# Swaps in a minibinder against CheD

The target was the probable chemoreceptor glutamine deamidase CheD from Idiomarina.

Target sequence: MNIKQEVIHSGELVFGRGPRKISTLLGSCVAIVLWHPQSGYGGMCHFVLPTQPTTEPDNAPARYCDKAMALFAKLAEERNLSLSQFDGRIFGGGQLTAAERMRSVLGAEQLRPVGQKNATAAFQALLQYGVNIKEADVGEFGYRKVRLNLLNGECDVQFEAC

Starting binder: MKLVRKGNNLIISKGDKVYVLQQEKVDEDGNPYTRFKLFEASKENAEKGDFEGDAEELYAYNPPEKLLELIERILFDED

The predicted pose of the binder on its target:
Amino acid sequence: MNIKQEVIHSGELVFGRGPRKISTLLGSCVAIVLWHPQSGYGGMCHFVLPTQPTTEPDNAPARYCDKAMALFAKLAEERNLSLSQFDGRIFGGGQLTAAERMRSVLGAEQLRPVGQKNATAAFQALLQYGVNIKEADVGEFGYRKVRLNLLNGECDVQFEAC
Amino acid sequence: MKLVRKGNNLIISKGDKVYVLQQEKVDEDGNPYTRFKLFEASKENAEKGDFEGDAEELYAYNPPEKLLELIERILFDED
């Protein structure tokens, strides 16, 4: 059995099934992984921000958490599945540099780092769609490599501290 | 922050703290409902099964909001 290896980048989303491994690299961006155990359908998205500004063109629907989840829902519905039947996993949302952390603290406005906003948005989205949250590994200072195995829905996560 | 679901429990860890959010079905005088209990412990105590936190009931009509509030508190309560 030949397992297809794929890499997705920010703004990209894959959904399907079969012998595939889907990988991504995450700094402050977040990946949402969905898996439907009974059918074997699942996927991964890599989003960069929680929501799309209303004035922007809809050219990259998976770049934003809310749009990526809507796309997942549409793709699942095309296969007569509801996202509430899926297991979900959330990865990423880290801070990459001490300078990034210092600017956030020195802003004196209680600004939340983008990575933490992205992680919160992912949790909110999974709860909104009724996805069964199985796992998360978010935040901290560093980046993550994530690989989804679509044969069983399991993820390998490597965290590298910065 | 790490989160893992084990059966009816969400096990959430950050630093030296572990939180367990447990789903429980209860029946009070023929009136069934679902409640959520929150336990908190250090990682050291959690490995021993020792939890120091309070039980907190999260009524069914708001369990997603309470879980999100906990997650936000953990994510944004940095040293």
């Amino acid at each position: 059995m030949n397992i297809k290896q794929e890499v997705i980048h920010s703004g990209e989303l894959v959904f399907g099934r079969g012998p595939r491994k889907i990988s991504t690299l995450l700094g402050s961006c977040v990946a949402i992984v969905l898996w439907h155990p009974q059918s074997g359908y699942g996927g991964m998205c890599h989003f960069v921000l929680p929501t799309q500004p209303t004035t922007e063109p809809d050219n990259a629907p998976a770049r934003y958490c809310d749009k990526a989840m809507a796309l997942f829902a549409k793709l699942a519905e095309e296969r007569n599945l509801s996202l509430s039947q899926f297991d979900g996993r959330i990865f990423g949302g880290g801070q990459l540099t001490a300078a990034e952390r210092m600017r956030s603290v020195l802003g004196a406005e209680q600004l939340r780092p983008v990575g933490q906003k992205n992680a919160t948005a992912a949790f909110q989205a999974l709860l909104q769609y009724g996805v069964n949250i199985k796992e998360a590994d978010v935040g901290e200072f560093g980046y993550r490599k994530v690989r989804l195995n679509l044969l069983n829905g399991e993820c390998d996560v490597q965290f590298e501290a910065c | 922050m790490k989160l893992v679901r084990k059966g009816n429990n969400l096990i959430i860890s950050k630093g030296d703290k572990v939180y367990v959010l447990q789903q429980e079905k209860v029946d009070e005088d023929g009136n069934p409902y679902t409640r959520f209990k929150l336990f908190e412990a250090s990682k050291e105590n959690a490995e021993k099964g020792d939890f120091e936190g309070d039980a907190e009931e999260l009524y069914a009509y708001n369990p997603p909001e309470k879980l999100l509030e906990l997650i936000e508190r953990i994510l944004f309560d940095e040293d």

Nothing was measured in a lab: all structures were predicted, and each effect was judged from the computed interface.

## Mutant 1: methionine 1 to tyrosine, isoleucine 71 to tyrosine

In the starting binder, the first reference, Met1 on the first strand lay against target Phe123 and Val138, with backbone hydrogen bonds to Val138 and Glu140. Ile71, on the binder's second helix, also touched Phe123.

Computed binding fell sharply, and the swaps were dropped. Tyr1 kept only Val138, Tyr71 added target Thr120, and binder Leu3 lost Phe123. The rings may have crowded this patch, despite new contacts elsewhere.

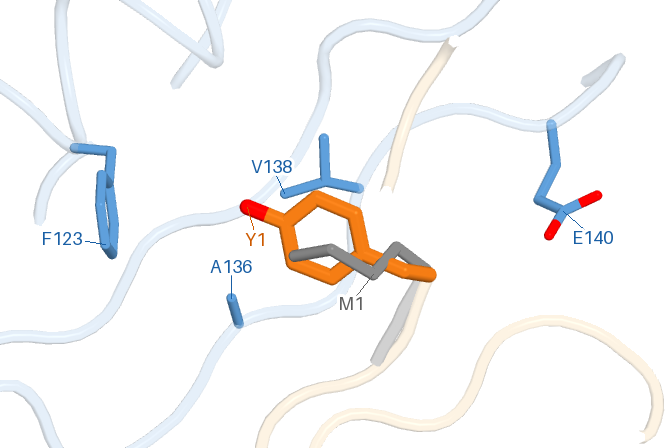
Methionine 1 to tyrosine near target Phe123 and Val138, with the old side chain gray, the new one orange and target residues blue. These views use one predicted model apiece and draw its polar contacts as dashes; the discussion ignores those that don't recur across predictions.

## Mutant 2: leucine 3 to isoleucine, leucine 75 to valine

The binder's strand residue Leu3 touched target Phe123, Glu135 and Ala136, pairing backbones with Ala136. On the helix, Leu75's backbone hydrogen-bonded to target Gln116.

The pair was predicted to weaken binding greatly. The binder could not be placed reliably. Branching near the backbone might fit poorly at either site.

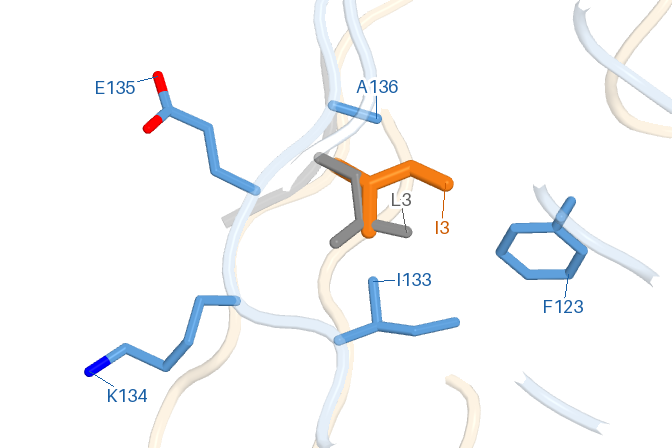
Leucine 3 to isoleucine near target Phe123, Glu135 and Ala136.

## Mutant 3: phenylalanine 76 to methionine, aspartate 79 to serine

Binder Phe76 rested against target Arg112 and Gln116, while the terminal Asp79 had no lasting contact.

Computed binding held about level, and the reference stayed. Met76 only grazed those residues, suggesting that the ring contributed little.

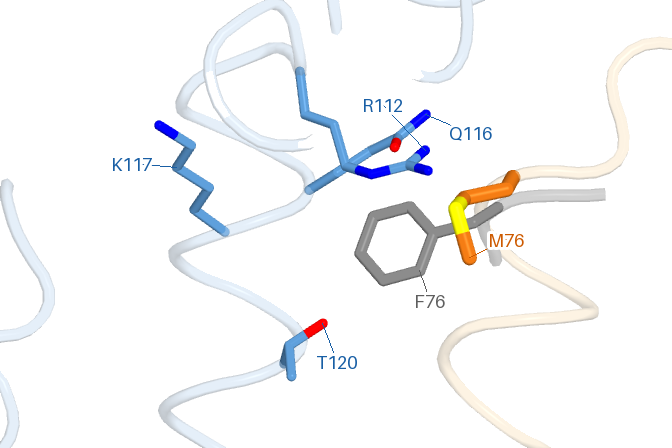
Phenylalanine 76 to methionine near target Arg112 and Gln116.

## Mutant 4: arginine 5 to isoleucine, phenylalanine 76 to histidine

Binder Arg5 hydrogen-bonded to target Asn132 and the Ile133 backbone, and lay along Lys134, pairing backbones with it. Phe76 touched target Arg112 and Gln116.

The swaps were computed to be unfavorable. Ile5 kept only Lys134, while His76 hydrogen-bonded to Arg112 and left Gln116. Isoleucine's side chain cannot form hydrogen bonds, a plausible but unisolated cause.

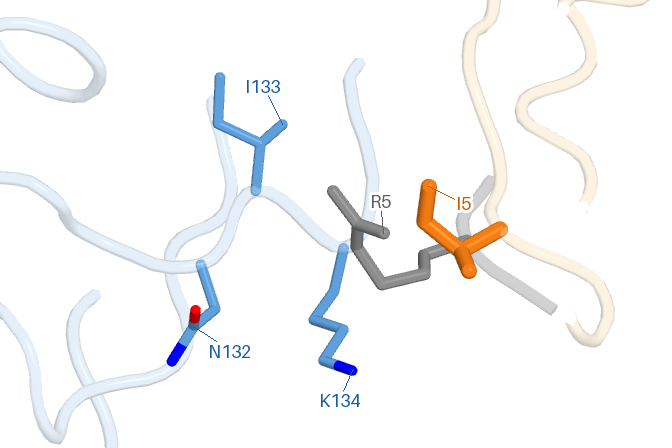
Arginine 5 to isoleucine near target Asn132, Ile133 and Lys134.

## Mutant 5: leucine 3 to glutamate, lysine 14 to arginine

Binder Leu3 sat against target Phe123, Glu135 and Ala136. Lys14, on the second strand, brushed target Glu140.

Computed binding went far down, and no dependable arrangement emerged. Burying a charge beside Phe123 would probably be costly.

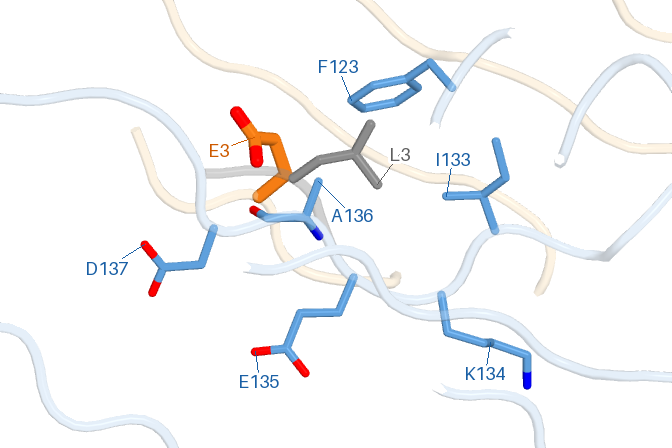
Leucine 3 to glutamate near target Phe123, Glu135 and Ala136.

## Mutant 6: leucine 3 to isoleucine, isoleucine 71 to valine

Binder Leu3 and Ile71 met target Phe123 from the strand and helix, respectively.

These swaps were predicted to weaken binding severely, leaving the binder's position uncertain. Both preserved hydrophobicity, so shape and reach seemed to matter too.

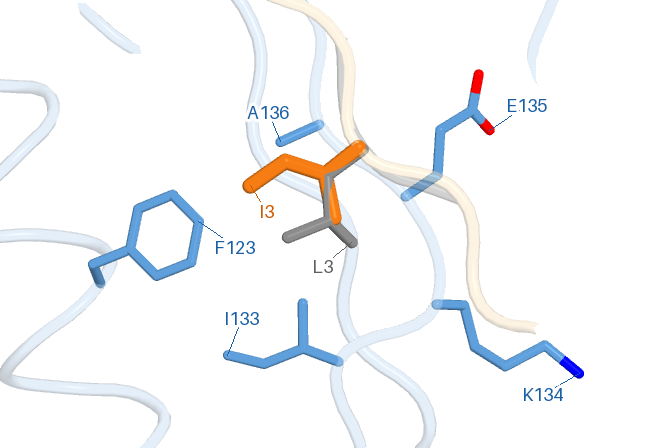
Leucine 3 to isoleucine near target Phe123 and Ala136.

## Mutant 7: serine 42 to aspartate, leucine 75 to methionine

Ser42, on the binder's fourth strand, had no stable target contact. Leu75 reached target Gln116 through a backbone hydrogen bond.

Computed binding went up, and this mutant became the reference. Met75 traded that bond for contact with target Phe123, binder Leu68 gained target Leu127, and Asp42 stayed off the interface. Flexible methionine may have filled out the hydrophobic patch, although Asp42 could have helped indirectly.

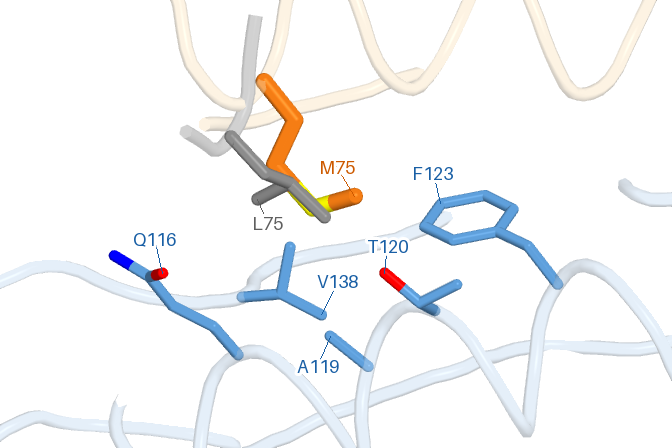
Leucine 75 to methionine near target Gln116 and Phe123.

## Mutant 8: leucine 3 to isoleucine, glutamate 72 to glycine

Binder Leu3 touched target Phe123, Glu135 and Ala136, and the helix residue Glu72 leaned on target Thr120.

The pair was computed to be strongly unfavorable. The binder shifted: Ile3 lost Glu135, Gly72 lost Thr120, and binder Leu68 came off Phe123. Glycine may have loosened the helix, but every mutant containing Ile3 fared badly, making it suspect too.

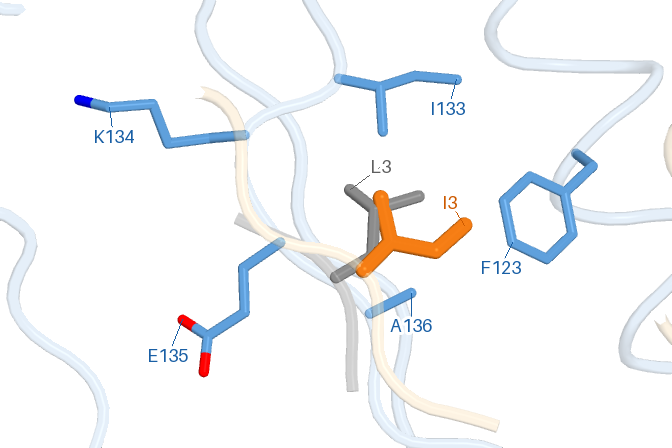
Leucine 3 to isoleucine near target Phe123 and Glu135.

## Mutant 9: alanine 55 to proline, alanine 60 to serine

Neither Ala55, in a binder loop, nor Ala60, on the fifth strand, consistently touched the target.

The swaps were predicted to strengthen binding and joined Asp42 and Met75 in the reference. Both new residues remained off the interface, and binder Leu3 lost its packing against target Ala136. The contacts did not explain the gain.

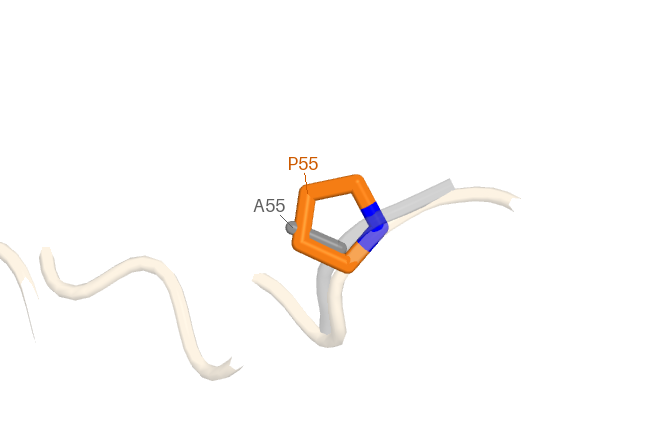
Alanine 55 to proline, with no target residue close enough to draw.

## Mutant 10: arginine 5 to serine, leucine 68 to isoleucine

Binder Arg5 engaged target Asn132, Ile133 and Lys134. Leu68 lay against Phe123, Gln124 and Leu127 on the target helix.

Computed binding dropped steeply. Ile68 kept the same partners, but Ser5 retained only Lys134. Serine was probably too short to replace arginine's hydrogen bonds, though Ile68's shape could also have hurt.

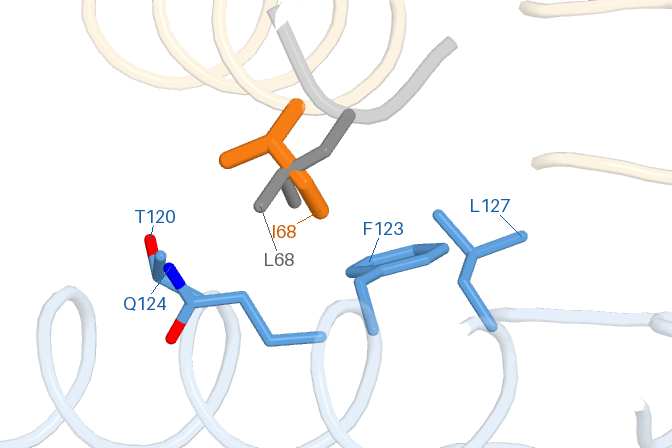
Leucine 68 to isoleucine near target Phe123, Gln124 and Leu127.

## Mutant 11: proline 32 to lysine, proline 64 to valine

Binder Pro32 lay off the interface, and Pro64, on the second helix, skimmed target Leu127.

Predicted binding was essentially unchanged, so neither swap was kept. Val64 met Leu127 more fully, apparently to little benefit.

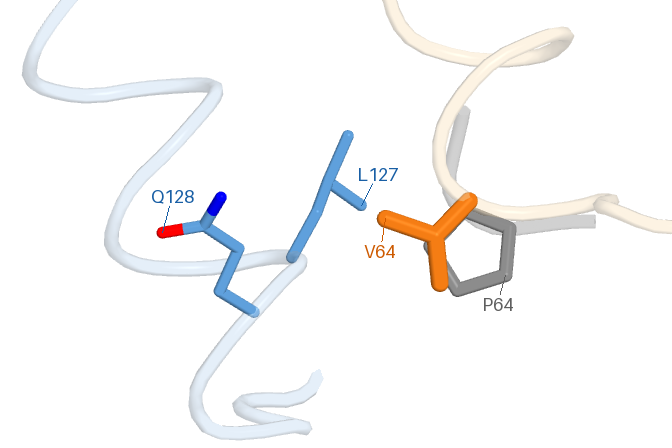
Proline 64 to valine near target Leu127 and Gln128.

## Mutant 12: methionine 1 to tyrosine, proline 64 to isoleucine

Binder Met1 contacted target Phe123, Val138 and Glu140, while Pro64 just reached target Leu127.

The mutant was computed to be highly unfavorable. Ile64 settled against Leu127, Tyr1 again lost Phe123 and Glu140, and binder Phe76 lost target Arg112. The resemblance to mutant 1 suggested that a rigid ring could not fit where methionine did.

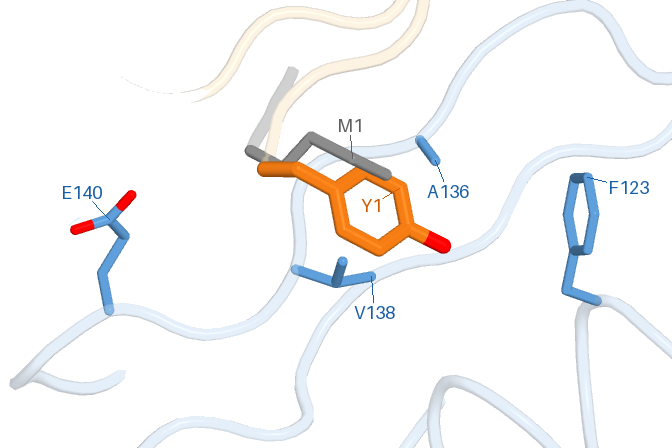
Methionine 1 to tyrosine near target Phe123, Val138 and Glu140.

## Mutant 13: serine 13 to threonine, proline 32 to lysine

The binder's strand residues Ser13 and Pro32 had no persistent target partners.

Computed binding hardly moved, and the reference stood. The replacements found no partners either, consistent with tolerant sites.

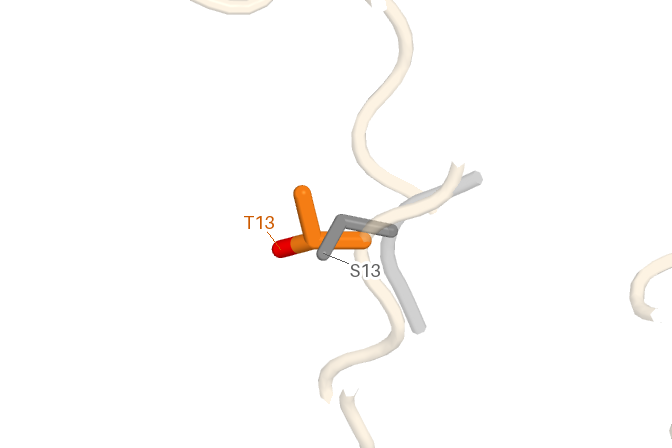
Serine 13 to threonine, with no target residue near enough to show.

## Mutant 14: proline 64 to valine, leucine 67 to lysine

On the binder helix, Leu67 rested against target Leu127, which Pro64 touched lightly.

The swaps were predicted to weaken binding markedly. Both new residues contacted Leu127, and contacts appeared elsewhere. Since Val64 was tolerated in mutant 11, the likelier cause was lysine's charge in a hydrophobic spot.

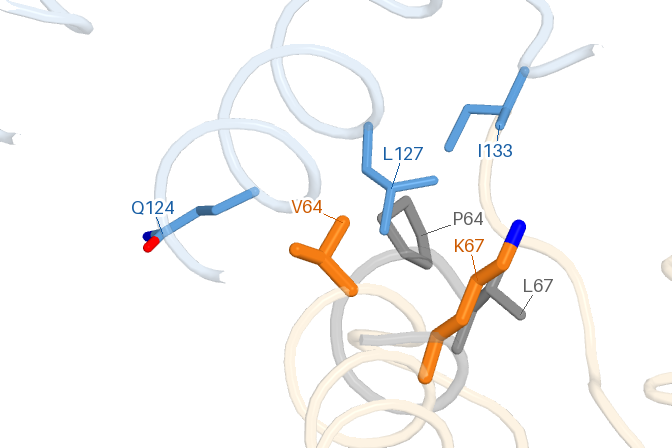
Proline 64 to valine and leucine 67 to lysine near target Gln124, Leu127 and Ile133.

## Mutant 15: lysine 14 to arginine, phenylalanine 76 to asparagine

Binder Lys14 grazed target Glu140, and Phe76 lay against target Arg112 and Gln116.

The pair was computed to be roughly neutral and was not kept. Arg14 had no lasting contact, Asn76 hydrogen-bonded to Gln116, and binder Met75 gained target Thr120. Tolerance of Arg14 here pointed toward Glu3 as the problem in mutant 5.

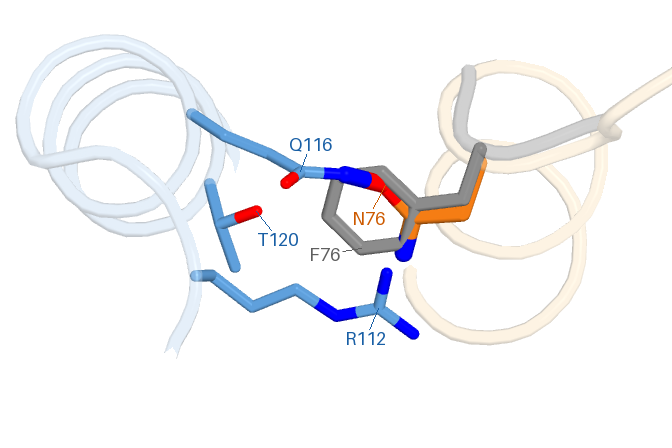
Phenylalanine 76 to asparagine near target Arg112, Gln116 and Thr120.

## Mutant 16: isoleucine 71 to aspartate, phenylalanine 76 to glutamine

Binder Ile71 touched target Phe123, and Phe76 touched target Arg112 and Gln116.

Computed binding plunged, and the complex could not be modelled with confidence. Position 76 had accepted a similar amide, so a carboxylate facing Phe123 was the more probable cause.

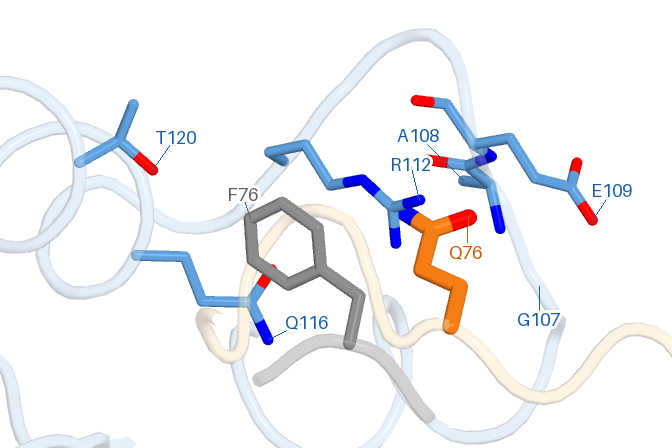
Phenylalanine 76 to glutamine, overlaid on the reference pose, near target Arg112 and Gln116.

## Mutant 17: arginine 5 to methionine, glutamate 72 to aspartate

Binder Arg5 hydrogen-bonded to the target loop from Asn132 to Lys134, and Glu72 touched target Thr120.

The mutant was predicted to weaken binding greatly and had no trustworthy placement. Methionine lacks arginine's side-chain hydrogen-bond donors, and aspartate is shorter than glutamate and less suited to helices. Either could have mattered.

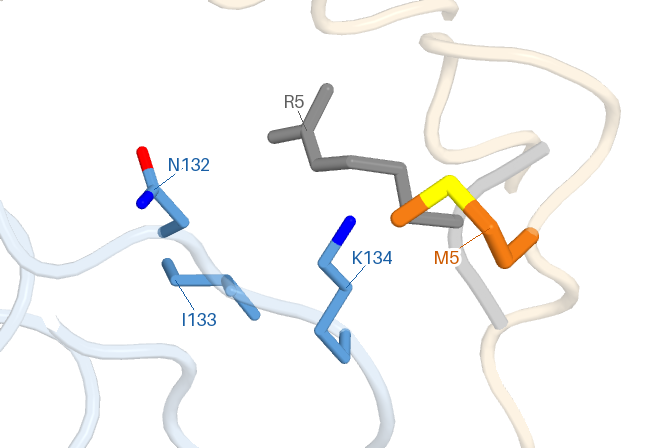
Arginine 5 to methionine near target Asn132, Ile133 and Lys134.

## Mutant 18: proline 64 to leucine, phenylalanine 76 to aspartate

Binder Pro64 brushed target Leu127, while Phe76 rested on target Arg112 and Gln116.

Computed binding stayed about the same, and the reference was retained. Leu64 lay against Leu127, binder Asp76 and Glu72 formed salt bridges with Arg112, and Met75 gained target Ala119. The bridges may only have repaid the cost of shedding water.

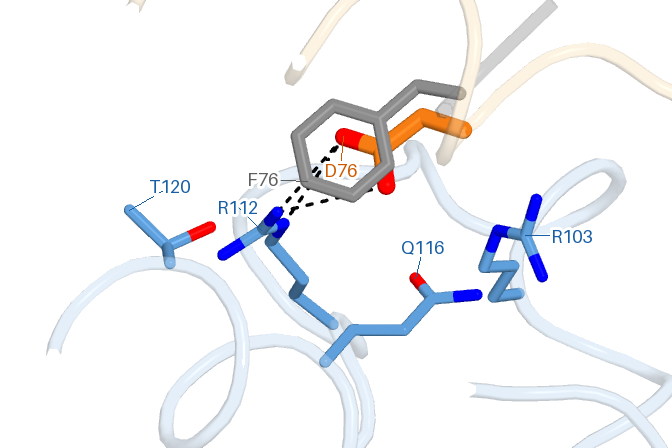
Phenylalanine 76 to aspartate near target Arg103, Arg112 and Gln116.

## What the predictions favor

The best design was mutant 9, predicted to bind more strongly than the start and with a confidently modelled interface. It carried serine 42 to aspartate, alanine 55 to proline, alanine 60 to serine and leucine 75 to methionine.

Final binder: MKLVRKGNNLIISKGDKVYVLQQEKVDEDGNPYTRFKLFEADKENAEKGDFEGDPEELYSYNPPEKLLELIERIMFDED

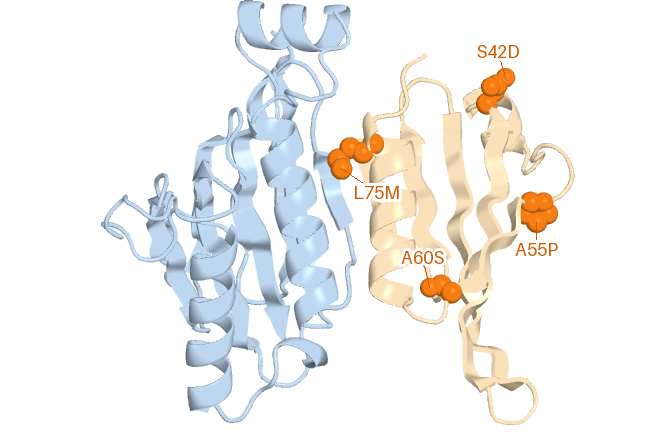
The final complex, with the target pale blue, the binder pale orange and side chains that differ from the start as orange spheres.

The predictions favor a binder strand that pairs backbones with target Lys134, Ala136 and Val138. Along it they prefer flexible Met1 and hydrophobic Leu3 against target Phe123, and the long, hydrogen-bonding Arg5 at target Asn132 and Ile133. On the binder helix they favor a hydrophobic face of Leu67, Leu68, Ile71 and Met75 covering target Phe123 and Leu127, with Glu72 beside target Thr120. Binder positions 64 and 76 accepted varied side chains, but new contacts there brought no computed gain.

Because all swaps came in pairs, preferences at single positions remain inferences. The predictions argue against charge at binder positions 3, 67 and 71, tyrosine at 1, isoleucine at 3, and replacing Arg5. Near target Phe123, they call for caution even with conservative hydrophobic swaps.